Target, the FeMo cofactor biosynthesis protein NifB (possibly a single domain of it): MSFKVAIASSDGENVNQHFGKADHFLIFEIDDGNYKFLESRSIVPSCGGEETIDHTREQTMKLISDVKAVLVSNIGPQPIETLIANNIVPYMTSMNIDDALKELISLKKFKD

Starting design, a minibinder of 94 residues: QKERRRRFYRRRMRNAATSILIILERVGMDDAFAEIQDIVESFEGTDEEELEKRLDEIEDEVEKSKKFSPKEKNYFEINYELMRRAIRRYLKLQ

Structure prediction before any mutation:
């Protein structure tokens, strides 16, 4: 019926952020072939010193745990494995957000 | 211009292919991995009907394989659809 998608975007117009470097995600709801913006969700900065990739990834996974897909401009094998294991489809694209969402909505394999 | 649109679909094809190659390598589908690499490099010179048959055969091999979890197969299939769409659109632009 409806589901959510997270988008790594720094300008609100394009999918332009690497999964591991994004400090916030734009959340869209997809419903019956349409989409609407819901909110922006931000990574909470680490307190007390050094940030690790594993800590940031854990925060990101919690932040977007309710989405069915995450749209990013780049992503490596380890984050892909983690996302798949958590039922989130990583979607690598550099299109503007409107085109990216329309493409996603049109995919037969994704709707299920 | 058509050349700008061709570069767009080539990039989209390569992004999807990269995602496919990652999962094929992870699960150990070496023959399928090599076949996808060959297709990416040579599809412009291949008859479209022959290309579609090769792509169908790879998809059937993945479907029958026991090396994938259901989630990994779904990820493959999503990117496979993206790659095939991009190739078809690229070829229509000559």
């Amino acid at each position: 019926m409806s589901f959510k998608v997270a988008i790594a975007s720094s300008d609100g117009e394009n999918v332009n952020q690497h999964f591991g470097k994004a400090d916030h995600f734009l959340i869209f709801e997809i419903d019956d072939g349409n989409y609407k913006f819901l909110e922006s969700r931000s990574i909470v900065p680490s307190c007390g010193g050094e940030e690790t990739i594993d800590h940031t990834r854990e925060q990101t996974m919690k932040l977007i745990s309710d989405v069915k897909a995450v749209l990013v401009s780049n992503i490596g094998p380890q984050p892909i494995e983690t996302l798949i294991a958590n039922n989130i489809v990583p979607y690598m694209t550099s299109m503007n957000i409107d085109d990216a969402l329309k493409e996603l909505i049109s995919l037969k394999k994704f709707k299920d | 211009q058509k050349e700008r649109r061709r570069r767009f679909y080539r990039r989209r094809m390569r992004n999807a292919a990269t995602s496919i190659l990652i999962i094929l390598e992870r699960v150990g589908m070496d023959d399928a991995f090599a076949e996808i690499q060959d297709i990416v490099e040579s599809f412009e010179g291949t008859d479209e009907e022959e290309l579609e048959k090769r792509l169908d055969e790879i998809e059937d091999e993945v479907e029958k394989s026991k090396k994938f979890s259901p989630k990994e197969k779904n990820y493959f299939e999503i990117n496979y659809e993206l790659m095939r769409r991009a190739i078809r659109r690229y070829l229509k632009l000559q």

The target site combines helical residues, including Pro77, Ile80, Glu81, Ile84, Glu103 and Lys109, with a strand from Val89 to Thr93 and loop residues such as Ser94, Met95 and Leu107. The binder meets this partly nonpolar, partly charged surface with its helices 1 and 4. All structures and effects on binding described here are computed, and none has been tested by experiment.

## Step 1: Leu82

L82F is predicted to destabilize the complex. In helix 4 of the starting design, Leu82 rests against target Tyr91, Glu103 and Leu107. With phenylalanine, the model cannot place the binder reliably, which suggests that a rigid ring fits this space less well than leucine's smaller, branched chain. Leu82 stays.

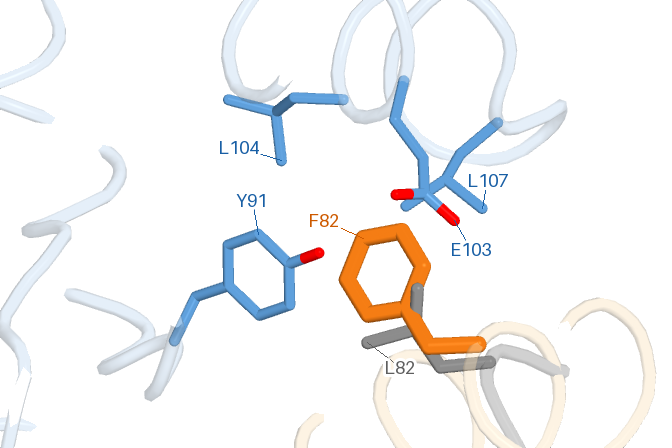
L82F near target Tyr91, Glu103, Leu104 and Leu107, with the old side chain gray, the new one orange and target residues blue. Only one of the repeated predictions is pictured each time, with dashes for its possible hydrogen bonds; some don't hold up in repeat predictions, and the text doesn't count them.

## Step 2: Arg11

R11K leaves predicted binding about the same. Binder Arg11, in helix 1, has no consistent contact with the target, and lysine only grazes target Ser94. Exchanging one long, positive side chain for another seems to matter little at this edge, and arginine is retained.

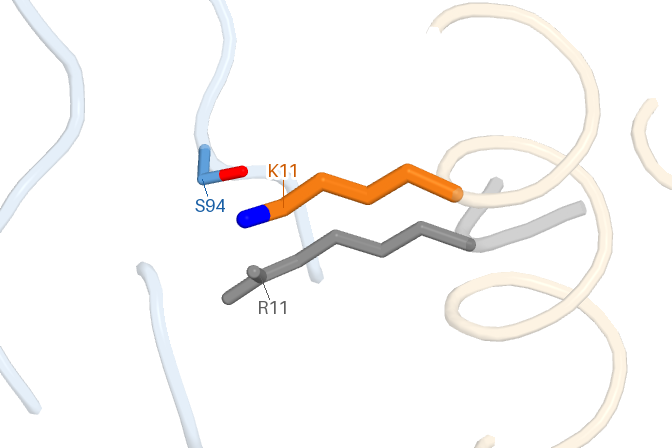
R11K beside target Ser94.

## Step 3: Arg85

With R85K, the design is less likely to bind, by the model. Arg85 in binder helix 4 hydrogen-bonds to both the backbone and side chain of target Ser106, whereas lysine merely brushes Ser106 and Leu107. Since the charge is unchanged, the difference probably lies in arginine's longer reach and its broad, hydrogen-donating guanidinium group. Arg85 stays.

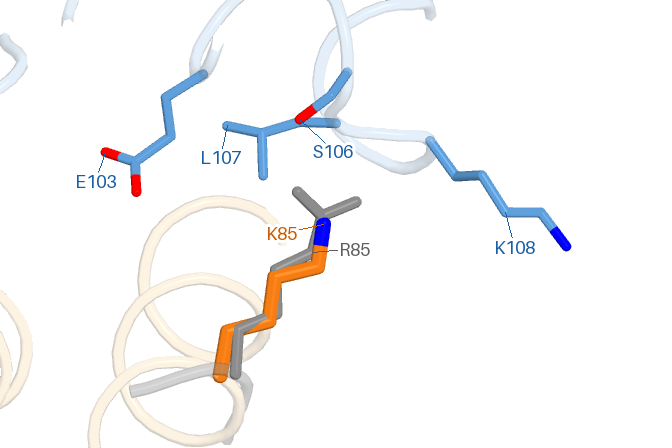
R85K with target Glu103, Ser106, Leu107 and Lys108.

## Step 4: Tyr75

Predicted binding is weaker after Y75F. Both rings pack from binder helix 4 against target Ile80, Ile84 and Pro90, but farther along the helix, binder Glu81 loses its hydrogen bond to the target's Lys108 backbone. The tyrosine hydroxyl has no identified partner, so the contacts do not fully explain its advantage. Tyrosine is kept.

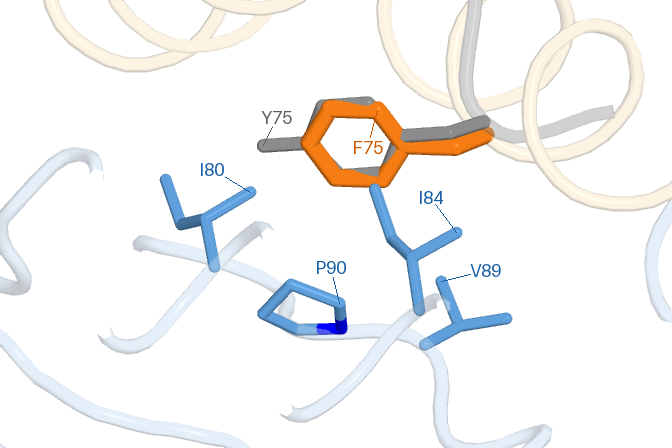
Y75F with target Ile80, Ile84, Val89 and Pro90.

## Step 5: Lys71

K71P is predicted to stabilize the complex greatly. Binder Lys71 packs against target Ile84 and Asn87 and hydrogen-bonds to Asn87 and the Ala85 backbone. Proline keeps only the Ile84 packing, so the contacts alone do not account for the gain. The position lies near the start of helix 4, where proline is often tolerated, and its ring may stiffen the backbone while offering Ile84 a compact nonpolar surface. This becomes the best design so far.

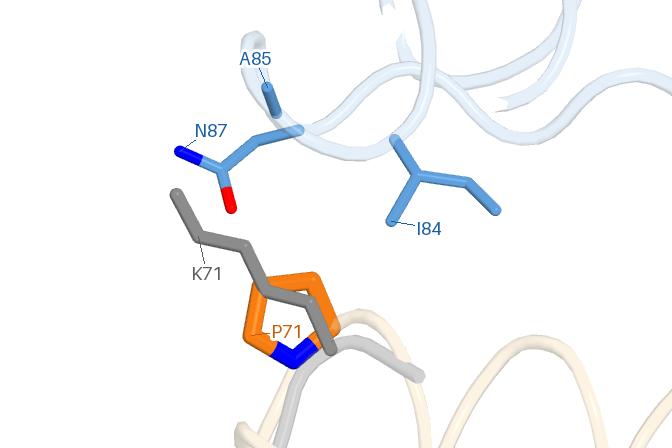
K71P with target Ile84, Ala85 and Asn87.

## Step 6: Ile78

I78V, made on the Pro71 design, weakens predicted binding. From binder helix 4, Ile78 reaches target Val89, Lys109 and Phe110. Valine, one carbon smaller, still meets Val89 and Lys109 but loses Phe110. Isoleucine's extra length appears necessary to fill this spot, and it is retained.

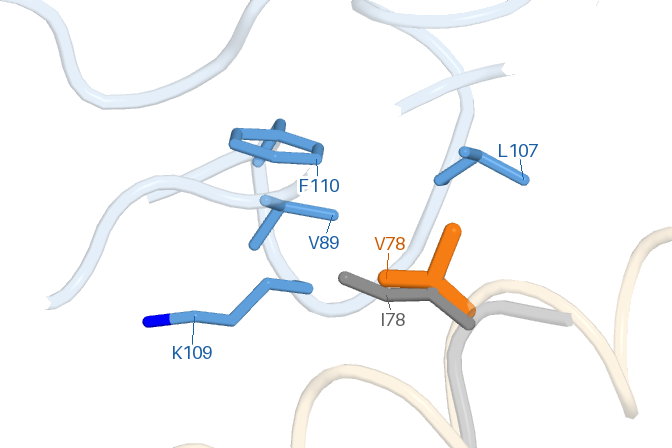
I78V with target Val89, Leu107, Lys109 and Phe110.

## Step 7: Ile22

By the model, I22V makes the design less likely to bind. Ile22 in binder helix 1 lies against target Pro77, while valine touches both Pro77 and Ile80. The contacts offer no clear explanation, and they show that touching an additional residue need not mean a better fit. Ile22 stays.

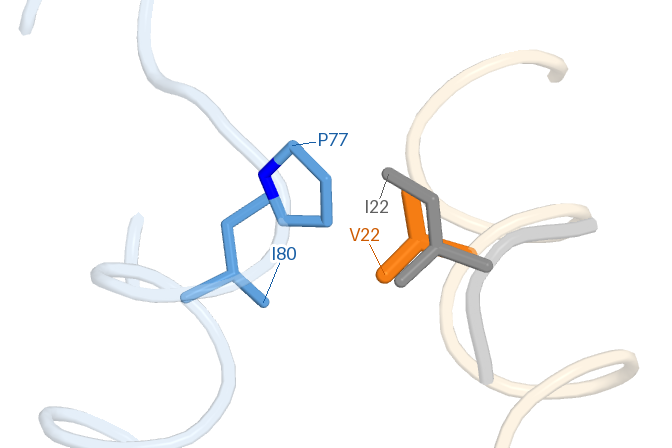
I22V beside target Pro77 and Ile80.

## Step 8: Ser19

S19I is predicted to destabilize the complex severely. Ser19 in binder helix 1 only skims target Met92, whereas isoleucine presses against Ile80 and Pro90. Other contacts shift too. Binder Ile22 and Ile23 gain packing on target Ile80 and Ile84, respectively, and binder Asn74 bonds to the Lys109 backbone. However, binder Arg26 loses its packing and salt bridge with target Glu81, and Pro71 leaves Ile84. The added bulk seems to push the binder into a poorer position, so serine remains.

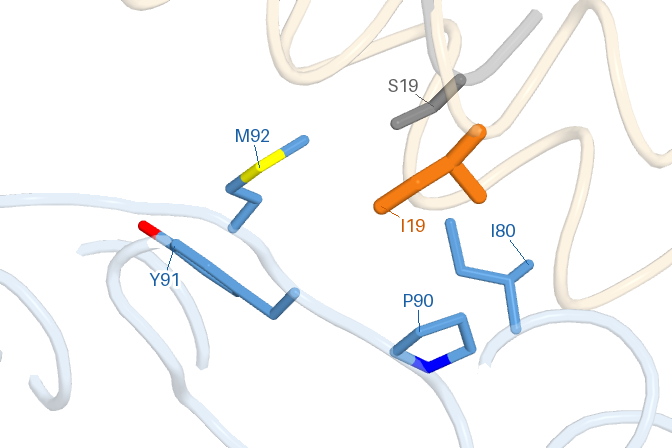
S19I with target Ile80, Pro90, Tyr91 and Met92.

## Step 9: Tyr75

Predicted binding is much weaker with Y75V. Binder Tyr75 covers target Ile80, Ile84 and Pro90; valine keeps the latter two but trades Ile80 for Val89. Binder Ile22 and Ile23 make new contacts along this target helix, while Arg26 stops packing against target Glu81 and Pro71 loses Ile84. A short side chain probably cannot replace the ring's broad surface, leaving the interface to settle differently. Tyr75 stays.

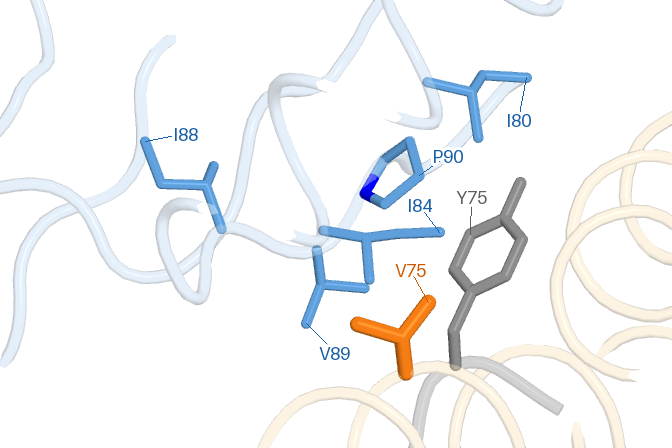
Y75V with target Ile80, Ile84, Ile88, Val89 and Pro90.

## Step 10: Glu77

E77K makes the design far less likely to bind, by the model. In the best design so far, Glu77 of binder helix 4 packs against target Lys109 and forms a salt bridge with it. The lysine variant has no dependable modeled position on the target. Replacing an attraction with repulsion between like charges is a plausible cause, and glutamate is kept.

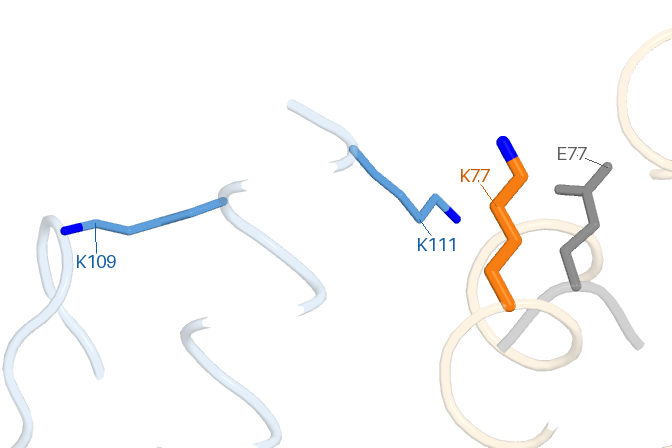
E77K near target Lys109 and Lys111.

## Step 11: Glu77

E77Y sharply weakens predicted binding. Tyrosine preserves the packing against target Lys109 but cannot form the salt bridge. Because a neutral ring and a positive side chain both fare badly at this binder position, the negative charge itself appears to matter. Glu77 remains.

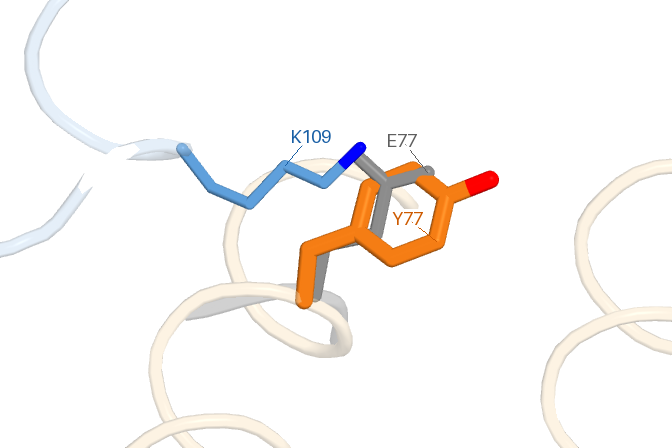
E77Y beside target Lys109.

## Step 12: Arg26

The complex is predicted to be less stable with R26F. Arg26 in binder helix 1 both packs against target Glu81 and pairs with its charge. Phenylalanine keeps only the packing, and a new contact between binder Ile22 and target Ile80 does not compensate. This acidic neighbor seems to favor a positive partner, so Arg26 stays.

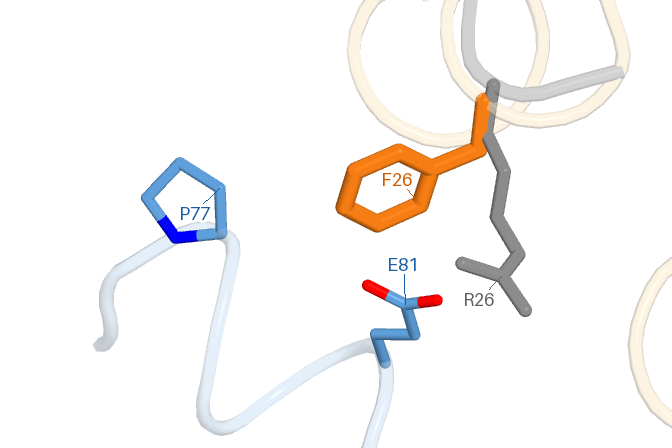
R26F with target Pro77 and Glu81.

## Step 13: Tyr75

With Y75R, the model makes binding far less likely. No reliable arrangement of the complex emerges, so arginine's contacts are unknown. A flexible, charged side chain is presumably a poor match for target Ile80, Ile84 and Pro90. Among the residues tried at binder position 75, the aromatic ones fare best, with tyrosine ahead, and it is retained.

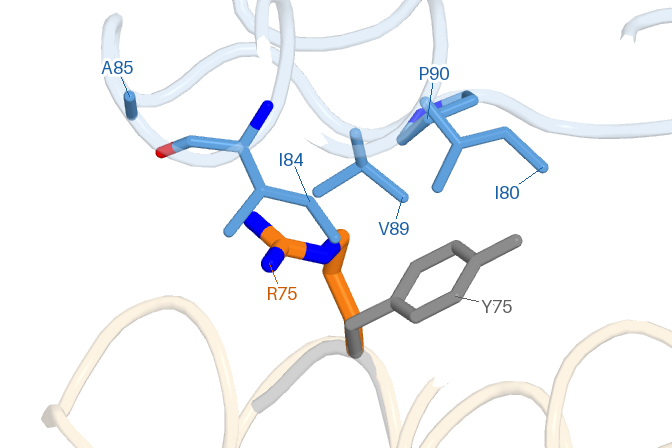
Y75R laid onto the earlier design's pose, with target Ile80, Ile84, Ala85, Val89 and Pro90.

## Step 14: Glu72

E72Q strengthens predicted binding. Glu72 in binder helix 4 makes only glancing contact with target Ile84. Glutamine packs against Ile84 and hydrogen-bonds to target Glu81. The amide is similar in size to the carboxylate it replaces, but it can donate a hydrogen bond, and it probably also relieves repulsion from the target's glutamate. The best design so far now carries K71P + E72Q.

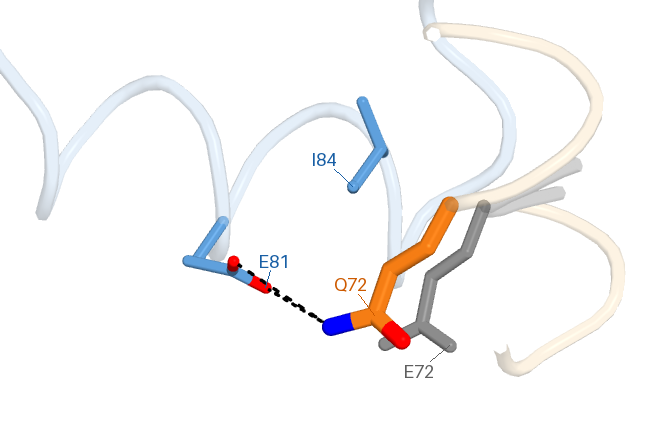
E72Q with target Glu81 and Ile84.

## Step 15: Asn79

N79Q is predicted to destabilize the complex. Asn79 in binder helix 4 has no lasting target contact, and the longer glutamine only just reaches target Pro90. Meanwhile, binder Gln72 loses its hydrogen bond to target Glu81. The extra length may disturb the neighboring fit while adding little of its own. Asn79 stays.

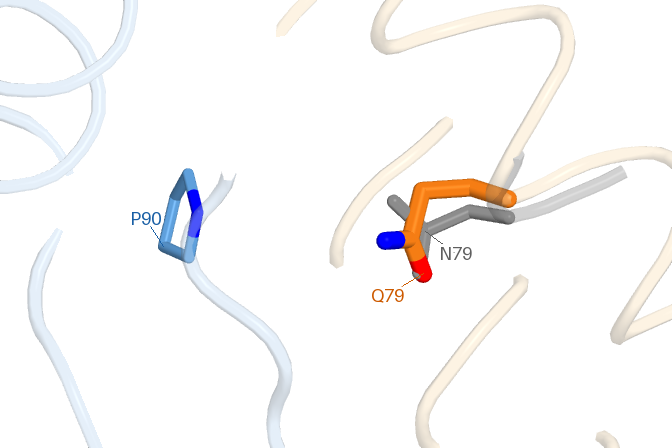
N79Q beside target Pro90.

## Step 16: Ile23

Predicted binding becomes far weaker with I23W. Ile23 in binder helix 1 lightly touches target Ile80, Glu81 and Ile84. With tryptophan, the model finds no trustworthy placement for the binder. The large indole ring probably crowds the target helix: light contact need not imply spare room. Isoleucine is kept.

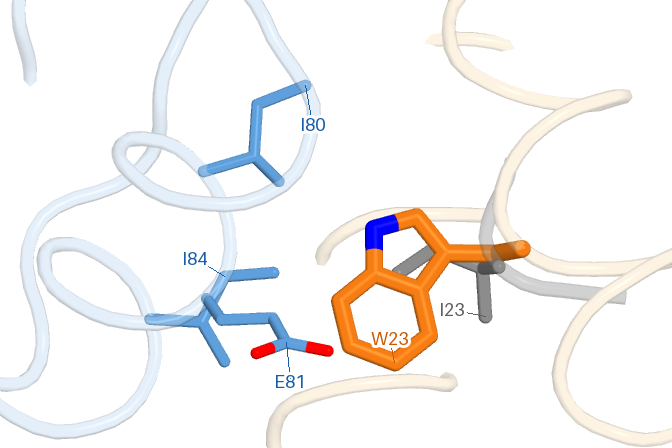
I23W near target Ile80, Glu81 and Ile84.

## Step 17: Arg12

R12E makes the design more likely to bind, by the model. Arg12 in binder helix 1 hydrogen-bonds to the target's Met92 backbone, packs against Met95 and forms a salt bridge with Glu103. Glutamate keeps Met95, packs against Thr93, and hydrogen-bonds to Thr93 and to the side chain and backbone of Ser94.

Target Glu103 now pairs with binder Arg85 and Arg89, and Arg85 also packs against target Leu107. The charge reversal may therefore help both by suiting the target's hydrogen-bond donors and by freeing Glu103 for helix 4. R12E joins the best design so far.

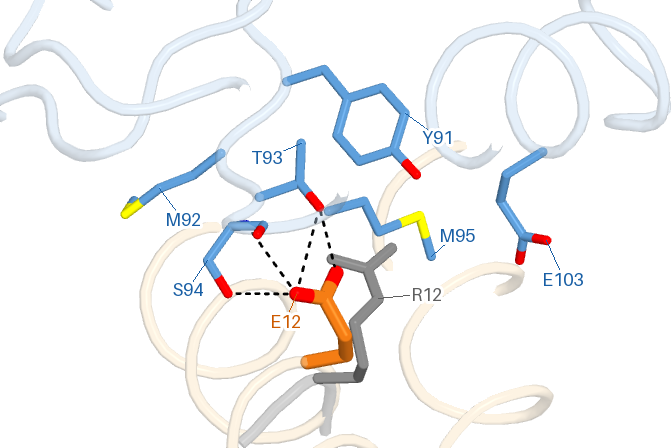
R12E with target Tyr91, Met92, Thr93, Ser94, Met95 and Glu103.

## Step 18: Arg26

R26K has no appreciable effect on predicted binding. Lysine preserves the packing and salt bridge with target Glu81, which, alongside the phenylalanine result, suggests that positive charge is the main requirement here. Binder Gln72 loses its contacts with target Glu81 and Ile84 without an evident net cost, so those contacts may be only part of its value. Arg26 is retained.

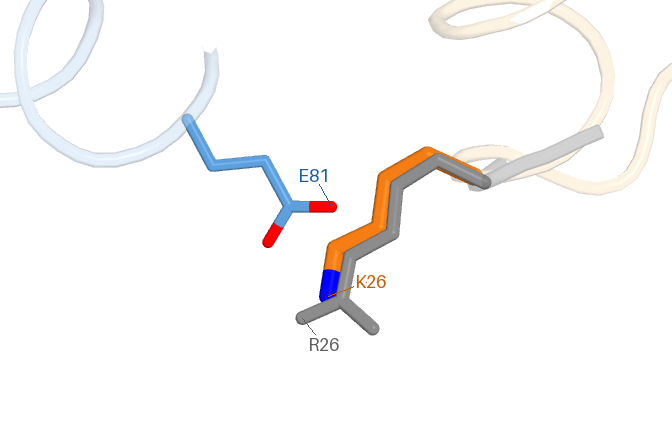
R26K beside target Glu81.

## The resulting design

The best design overall carries R12E + K71P + E72Q. Its predicted binding is much stronger than that of the starting design, and its interface is modeled with confidence.

Final sequence: QKERRRRFYRREMRNAATSILIILERVGMDDAFAEIQDIVESFEGTDEEELEKRLDEIEDEVEKSKKFSPPQKNYFEINYELMRRAIRRYLKLQ

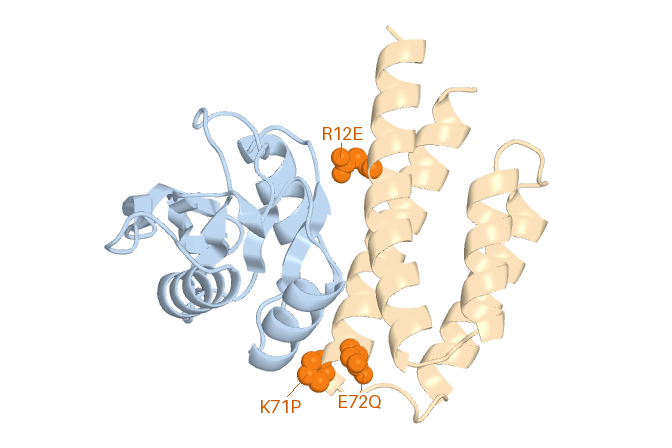
The whole final complex, with the target pale blue, the binder pale orange and side chains that differ from the start shown as orange spheres.

## What the predictions favor

The predictions favor closely fitted packing from binder helix 4: tyrosine at 75 against target Ile80, Ile84 and Pro90, isoleucine at 78 reaching Phe110, and leucine at 82 against Tyr91 and Leu107. Proline at 71, beside target Ile84, gives the largest predicted gain. On helix 1, isoleucine is preferred to valine at 22, against target Pro77.

Around this packing, the model favors polar groups matched to their neighbors. Target Glu81 suits arginine or lysine at binder position 26 and neutral glutamine at 72. Target Lys109 favors glutamate at 77, although the final model shows packing there without the salt bridge. Target Thr93 and Ser94 suit glutamate at 12, leaving Glu103 to the arginines at 85 and 89. At 85, lysine does not reproduce arginine's hydrogen bonds to target Ser106.

The predictions argue against adding bulk at binder positions 19, 23, 79 and 82, shortening 22 or 78, replacing the tyrosine at 75, and removing the complementary charges at 26 and 77. A new contact is best judged together with what it displaces elsewhere in the interface.